Changing side chains on a minibinder for Peroxin-7

The target is Peroxin-7 from Euacanthomorphacea, or possibly one domain of it.

Target sequence: MMKVFRCPARHGYAVEVSPFIPNRVACAASQHYGIAGRGSLLVLEETETGVSLVRSWQWGDGLFDVSWSEANEHVLVAGGGDGSLQLWDTANHNAPLRVAKEHTQEVYSVDWSQTRGENLIVSGSWDQTAKVWDPALSQSLTTLRGHEGVIYSTIWSPHIPGCFASASDSRRKPAF

Starting binder sequence: MIIIFDDDDGKLKTFQLFDDDDDDDPRDLSRRKVKFIPLSKDADFEVSLPNFIIIQTPDDLFIIFN

Modelled complex:
Amino acid sequence: MMKVFRCPARHGYAVEVSPFIPNRVACAASQHYGIAGRGSLLVLEETETGVSLVRSWQWGDGLFDVSWSEANEHVLVAGGGDGSLQLWDTANHNAPLRVAKEHTQEVYSVDWSQTRGENLIVSGSWDQTAKVWDPALSQSLTTLRGHEGVIYSTIWSPHIPGCFASASDSRRKPAF
Amino acid sequence: MIIIFDDDDGKLKTFQLFDDDDDDDPRDLSRRKVKFIPLSKDADFEVSLPNFIIIQTPDDLFIIFN
């Protein structure tokens, strides 16, 4: 039996299943293909009879990625078109826990480290940098420069602590 | 993680990034996350995963649980 949630007037950019609650997902979505307008961060949960909207937050710019904390079932990070990362708490109704704005262009990728003991976030941006963050701070720990194009993906290694891969676009599409 | 993008021909392409078979780590990113990177406008798409389906129309996004 299919259970459907409709998000009107939005284009989705990421959906991630909670590492704690297997029937719960977070979704980053934006108006107007992320070019203009607002973003929405949604937390949905499958129920016996349908889909529950656990939380819905609006952001004043597009949202392009979401990543759940592996340490706290209530916490997630989103990447914003205004260059921000925002930490959100499903137990808090209306405001982010923290906003970090160091990137000068869209944050197209965020990933929260899965490796025990690290609890780090990596971000990738159209400003051609990747940044590493401690979620307890509003200031990045490290900025990695030298990419030749926009960074559309950053992902921590599931095996090697402190190691991540990034993918950038020098105006060329990935080959497949 | 599954990344979805469209190419210049308007066709959706997918590839799997960091699909490590984590026998020692229950956090399998390829089964937990879908990321869509649109390289052109007005693309519709549908993606099926074990637990849910994502459908994008020109106007609306749908998330469907199985």
């Amino acid at each position: 039996m299919m259970k459907v949630f409709r998000c009107p007037a939005r284009h989705g950019y990421a959906v991630e299943v909670s590492p704690f609650i297997p029937n719960r997902v977070a979704c980053a979505a934006s108006q107007h293909y992320g070019i203009a307008g607002r973003g929405s961060l949604l937390v949905l949960e499958e129920t016996e009879t349908g889909v529950s909207l656990v939380r819905s937050w609006q952001w004043g710019d597009g949202l392009f990625d979401v990543s759940w904390s592996e340490a706290n079932e209530h916490v997630l990070v989103a990447g914003g078109g205004d260059g921000s990362l925002q930490l959100w708490d499903t137990a808090n109704h209306n405001a982010p826990l923290r906003v970090a704005k160091e990137h000068t262009q869209e944050v197209y990728s965020v990933d929260w480290s899965q490796t025990r003991g690290e609890n780090l976030i990596v971000s990738g941006s159209w400003d051609q940098t990747a940044k590493v963050w401690d979620p307890a701070l509003s200031q990045s720990l490290t900025t990695l420069r030298g990419h030749e194009g926009v960074i559309y993906s950053t992902i921590w290694s599931p095996h090697i602590p402190g190691c991540f891969a990034s993918a950038s676009d020098s105006r060329r599409k990935p080959a497949f | 993680m599954i990344i979805i993008f469209d190419d210049d021909d308007g066709k959706l392409k997918t590839f799997q990034l960091f699909d490590d078979d984590d026998d020692d780590d229950p956090r399998d990113l390829s089964r937990r996350k879908v990321k869509f990177i649109p390289l052109s406008k007005d693309a519709d798409f549908e993606v099926s995963l074990p637990n849910f389906i994502i459908i994008q129309t020109p106007d609306d996004l749908f998330i469907i649980f199985n």

All structures and outcomes here come from comparing computer predictions of the complex, not from measurement.

1. The first change is F36I, in the binder's third strand, where F36 pairs its backbone with target Y13 and rests against that residue. Predicted affinity rises, and this design becomes the incumbent. I36 keeps both interactions, while binder D8 and R31 gain salt bridges to target R171 and D111, and binder R32 loses one to target E70. Isoleucine suits strands, so it may steady the pairing between the chains.

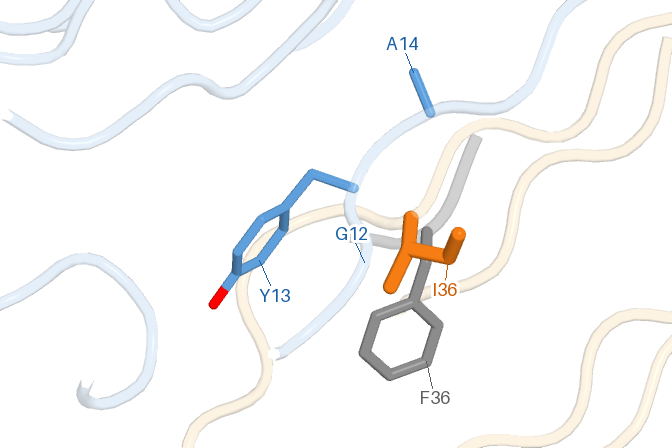
F36I beside target G12, Y13 and A14, with the old side chain gray, the new one orange and target residues blue. These views use one predicted model apiece and draw its polar contacts as dashes; a bond that most other predictions lack is treated as absent in the text.

2. I36Q replaces the isoleucine that now lies against target Y13 and shares backbone hydrogen bonding with it. The calculation strongly disfavors this design, so I36 stays. Q36 retains those contacts and adds a hydrogen bond to the backbone of target G12, while binder R31 loses its bridge to target D111. The extra bond probably cannot repay the cost of partly burying a polar amide.

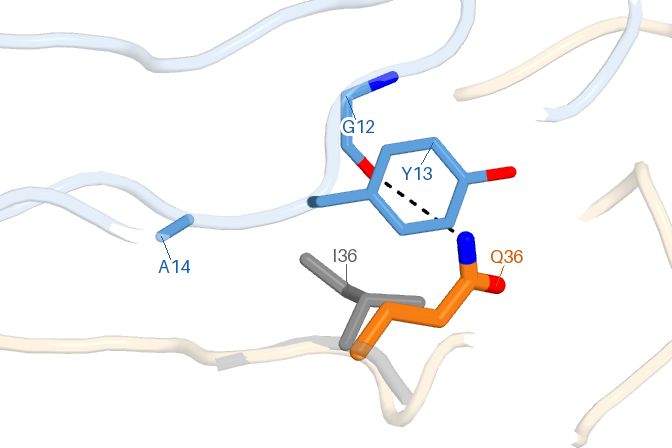
I36Q with target G12, Y13 and A14.

3. This design combines K35I and F62N. Binder K35 forms a salt bridge with target D65, hydrogen bonds to the backbone of Y108 and touches S153; binder F62 lies against target R6. The result is expected to be a weaker binder and is set aside. N62 still meets R6, but I35 only grazes target Y13 and D65. Losing the lysine's polar contacts is a plausible cause, though this pair cannot separate the changes.

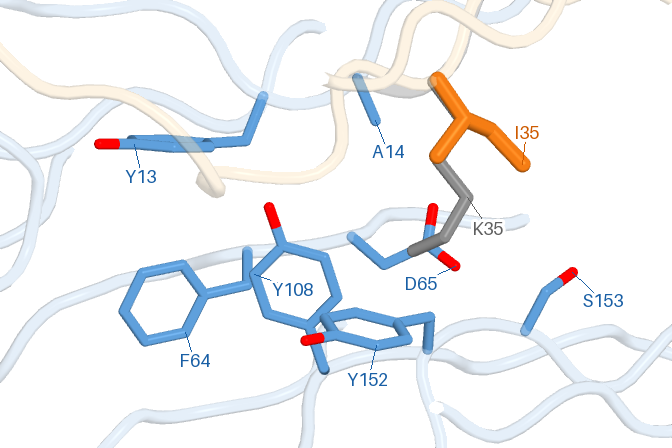
K35I among target residues including D65, Y108 and S153.

4. V34Y and I36F alter two binder residues whose backbones pair with target V15 and Y13, respectively. Predicted affinity falls, and neither is kept. Both pairings survive and both rings reach V15, but binder I54 loses its contact with V15, and binder P38 loses target F64. The rings may crowd their neighbors. Since F36 already fared worse than I36, the tyrosine's share is unclear.

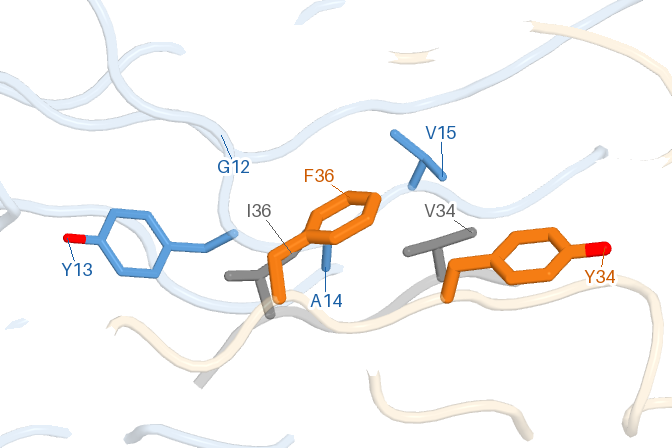
V34Y and I36F along target G12, Y13, A14 and V15.

5. Next come I37E and F65Y. Binder I37 touches target Y152, while binder F65 pairs with the backbone of target K3 and nestles among V25, L44, E46 and V51. By the model, this design is less likely to bind, and the incumbent stands. The binder shifts, with E37 only brushing target H11. Y65 keeps K3 and E46 and meets target N23, but leaves V25, L44 and V51. Either change may place too much polarity against a nonpolar surface.

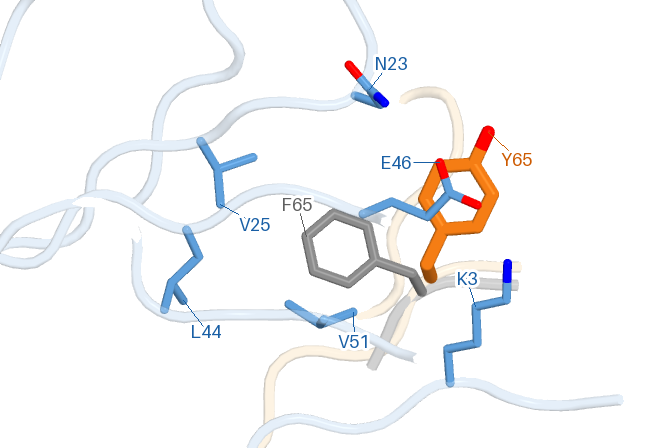
F65Y with target K3, N23, V25, L44, E46 and V51.

6. D6F and R31F exchange two charges for aromatic rings. In the incumbent, D6 forms a salt bridge with target R172, and R31 does so with target E16 and D111. The pair is predicted to be harmful and is dropped. F6 finds no lasting partner, and F31 only skims target V17. The likely cost is giving up salt bridges with little nonpolar contact in return.

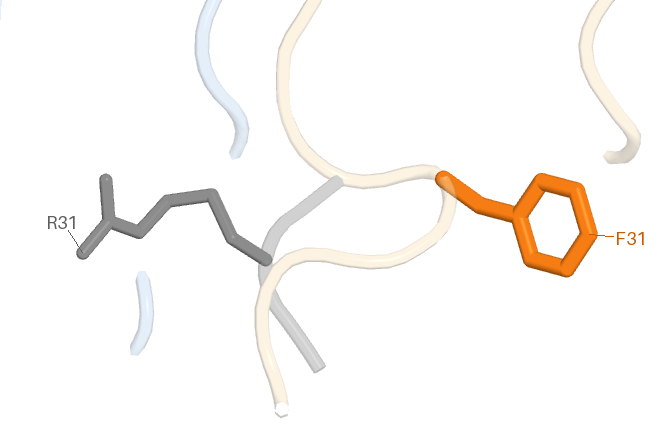
R31F, with the old binder laid onto the new pose and no target residue near enough to draw.

7. V34Y is now paired with K35M. Binder V34 bonds to the backbone of target V15, and binder K35 engages target D65, Y108 and S153. This design is expected to be a much weaker binder and is discarded. The model cannot place it reliably, so there are no new contacts to interpret. Added bulk at 34, lost charge at 35, or both could be responsible.

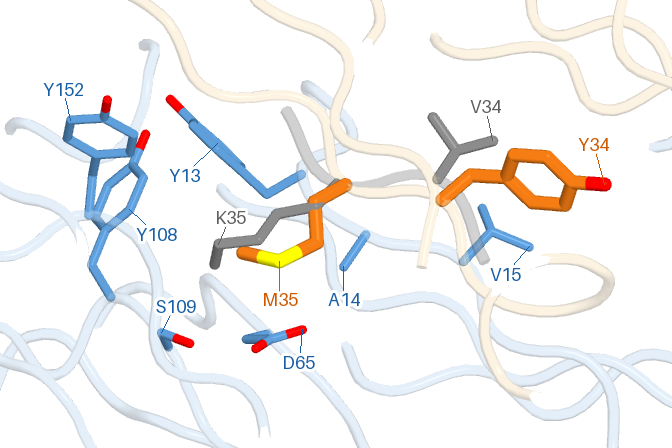
V34Y and K35M with target residues including V15, D65 and Y108.

8. F18L and D60A both shrink side chains. Binder F18 touches target I155 and P158; binder D60 forms a salt bridge with target R6, lies against P8 and hydrogen bonds to the backbone of A9. Predicted affinity is essentially unchanged, and the incumbent is retained. L18 has no consistent contact, and A60 simply touches R6. The lost interactions may contribute little, as can happen when they are exposed to water.

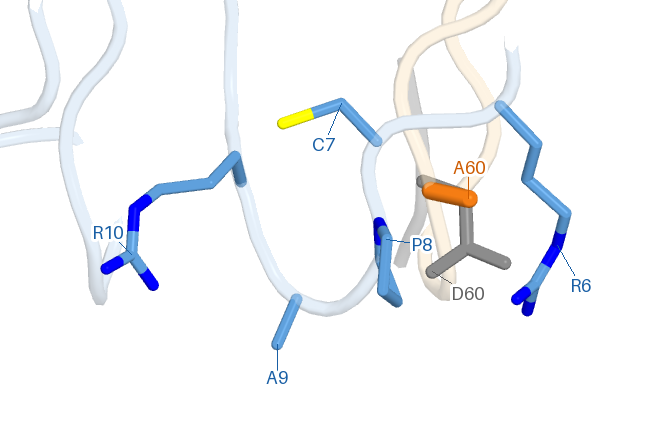
D60A beside target R6, C7, P8, A9 and R10.

9. N66D changes the binder's last residue, which makes only glancing contact with target M2. The change is predicted to be harmless, but offers no clear gain and is not carried forward. D66 meets M2 just as lightly, suggesting that the added charge has little to interact with.

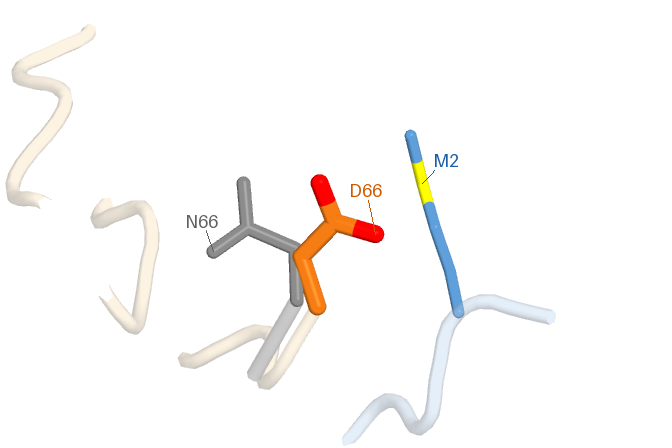
N66D next to target M2.

10. K35I is tried alone, replacing the lysine that reaches target D65, Y108 and S153. The calculation disfavors it, and K35 remains. I35 makes only faint contact with target Y13, A14 and D65. This change is thus harmful in the model even without F62N, probably because a short, uncharged side chain can supply neither the salt bridge nor the hydrogen bond.

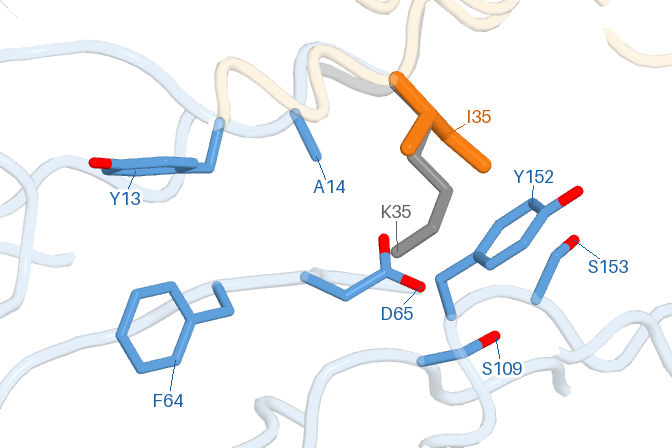
K35I with target residues including Y13, A14, D65 and S153.

11. D8Y and V34G act on a binder loop residue that forms a salt bridge with target R171 and a strand residue paired with target V15. Predicted affinity falls sharply, and both are rejected. No dependable arrangement of the complex emerges, so the contacts offer no explanation. Glycine may loosen the strand, and tyrosine cannot keep the salt bridge, but their effects are not separated.

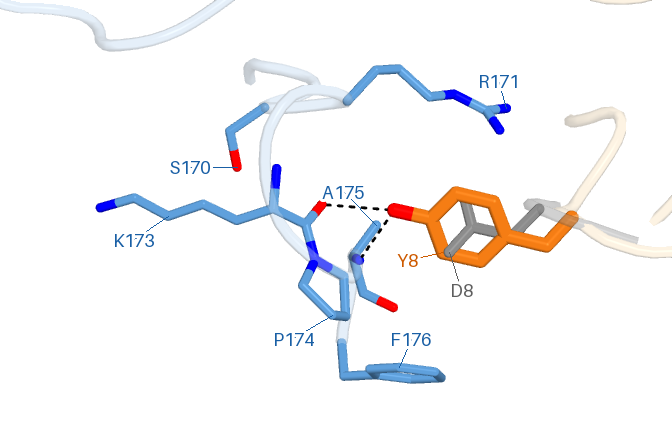
D8Y near target residues including R171, K173 and F176.

12. This design carries R32F and I64L. Binder R32 lies against target V17 and pairs with its backbone, while binder I64 touches target M2 and V4. The model rates it less likely to bind, leaving the incumbent in place. Both new residues preserve those interactions, and binder K33 even gains a salt bridge to target E16. The contacts do not explain the decline.

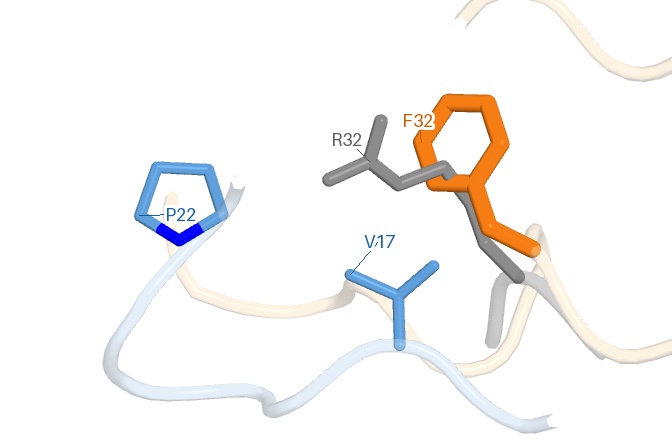
R32F with target V17 and P22.

13. F15Y and I63L come together. Binder F15 has no regular partner on the target; I63, in the binder's sixth strand, pairs with target F5 and touches C27 and L44. The calculation favors this design, which becomes the incumbent. Y15 remains uninvolved, while L63 keeps the old contacts and adds target C7. Binder R27 also takes over from R31 in the salt bridge to target D111. Leucine may fit this nonpolar patch better, although neither change is tested alone.

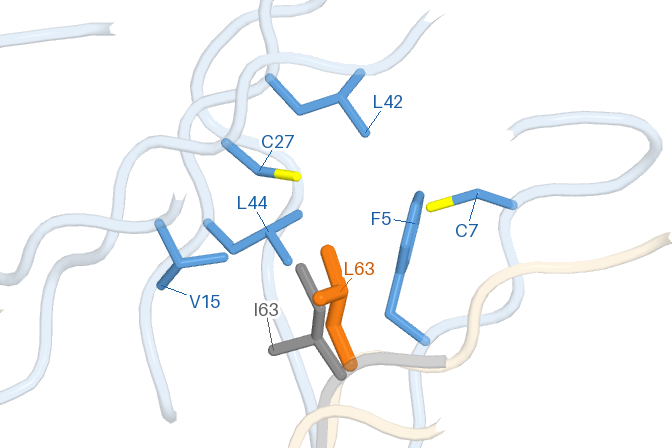
I63L among target F5, C7, V15, C27, L42 and L44.

14. S40K alters a binder loop residue that makes no persistent contact with the target. The change is predicted to be helpful and joins the incumbent. K40 makes no persistent contact either, so direct interactions do not account for the gain. An effect on loop shape or overall charge is possible.

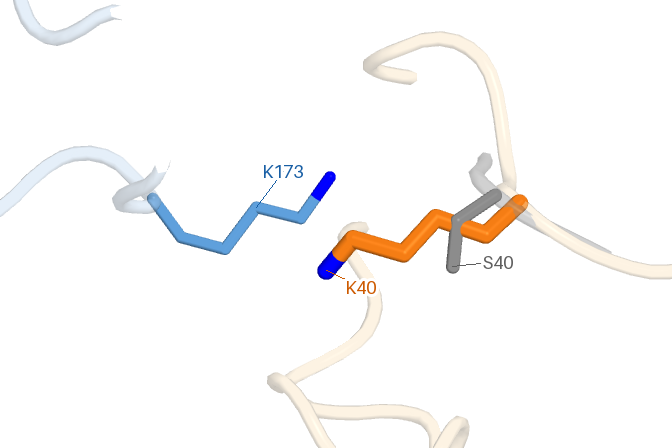
S40K with target K173.

15. K13R and R31F change two binder residues that have no stable target partner in the incumbent. This design is expected to be a weaker binder and is not kept. Neither new residue finds a partner, while binder L17 and F18 lose target I155, and F18 also loses P158. The harm may be indirect, through a rearrangement of that part of the binder.

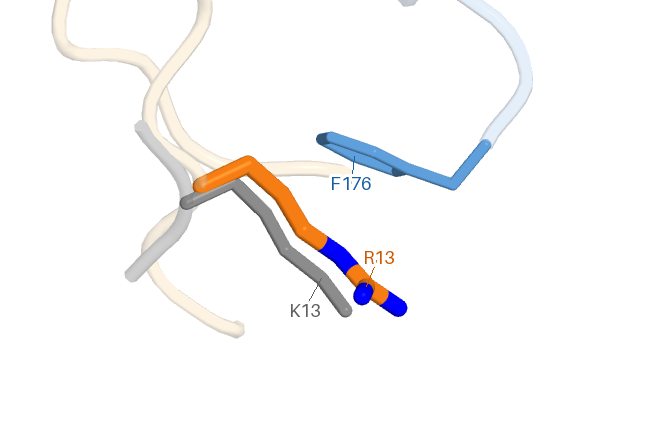
K13R with target F176.

The best design overall is design 14, carrying F15Y, F36I, S40K and I63L. It is expected to be a much stronger binder than the start, and its interface is predicted with confidence.

Final binder sequence: MIIIFDDDDGKLKTYQLFDDDDDDDPRDLSRRKVKIIPLKKDADFEVSLPNFIIIQTPDDLFLIFN

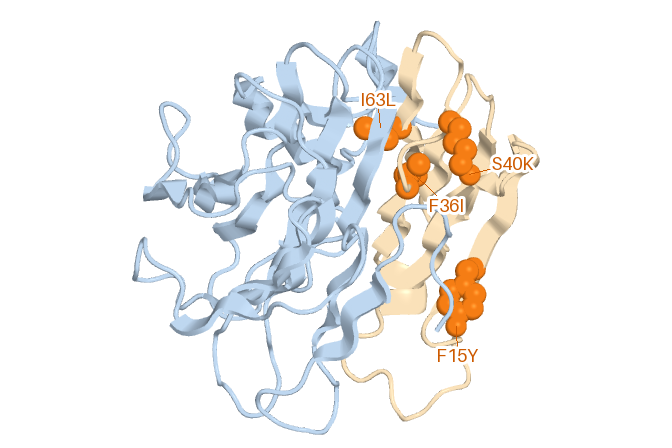
The whole final complex, with the target pale blue, the binder pale orange and side chains that differ from the start as orange spheres.

The predictions favor a binder that pairs two stretches of backbone with this target: binder positions 32, 34 and 36 with target V17, V15 and Y13, and binder positions 61, 63 and 65 with target C7, F5 and K3. In the first stretch, the clearest preferences are isoleucine over phenylalanine or glutamine at 36, and a long, positive lysine at 35 to reach target D65. Valine is the safest choice at 34, though its replacements appear only alongside other changes.

In the second stretch, the favored design sets nonpolar side chains against mostly nonpolar surface, with binder L63 at target C7, C27 and L44, and binder F65 at target V25, L44 and V51. Lysine is also favored at binder position 40, for reasons the contacts leave open, whereas F18L with D60A, and N66D, are tolerated. The predictions argue against a polar amide at binder position 36 and against losing the charge at 35. Less certainly, because the changes come in pairs, they discourage glycine or tyrosine at 34, added polarity at 37 and 65, and aromatic rings in place of the binder's charged D6, D8, R31 and R32.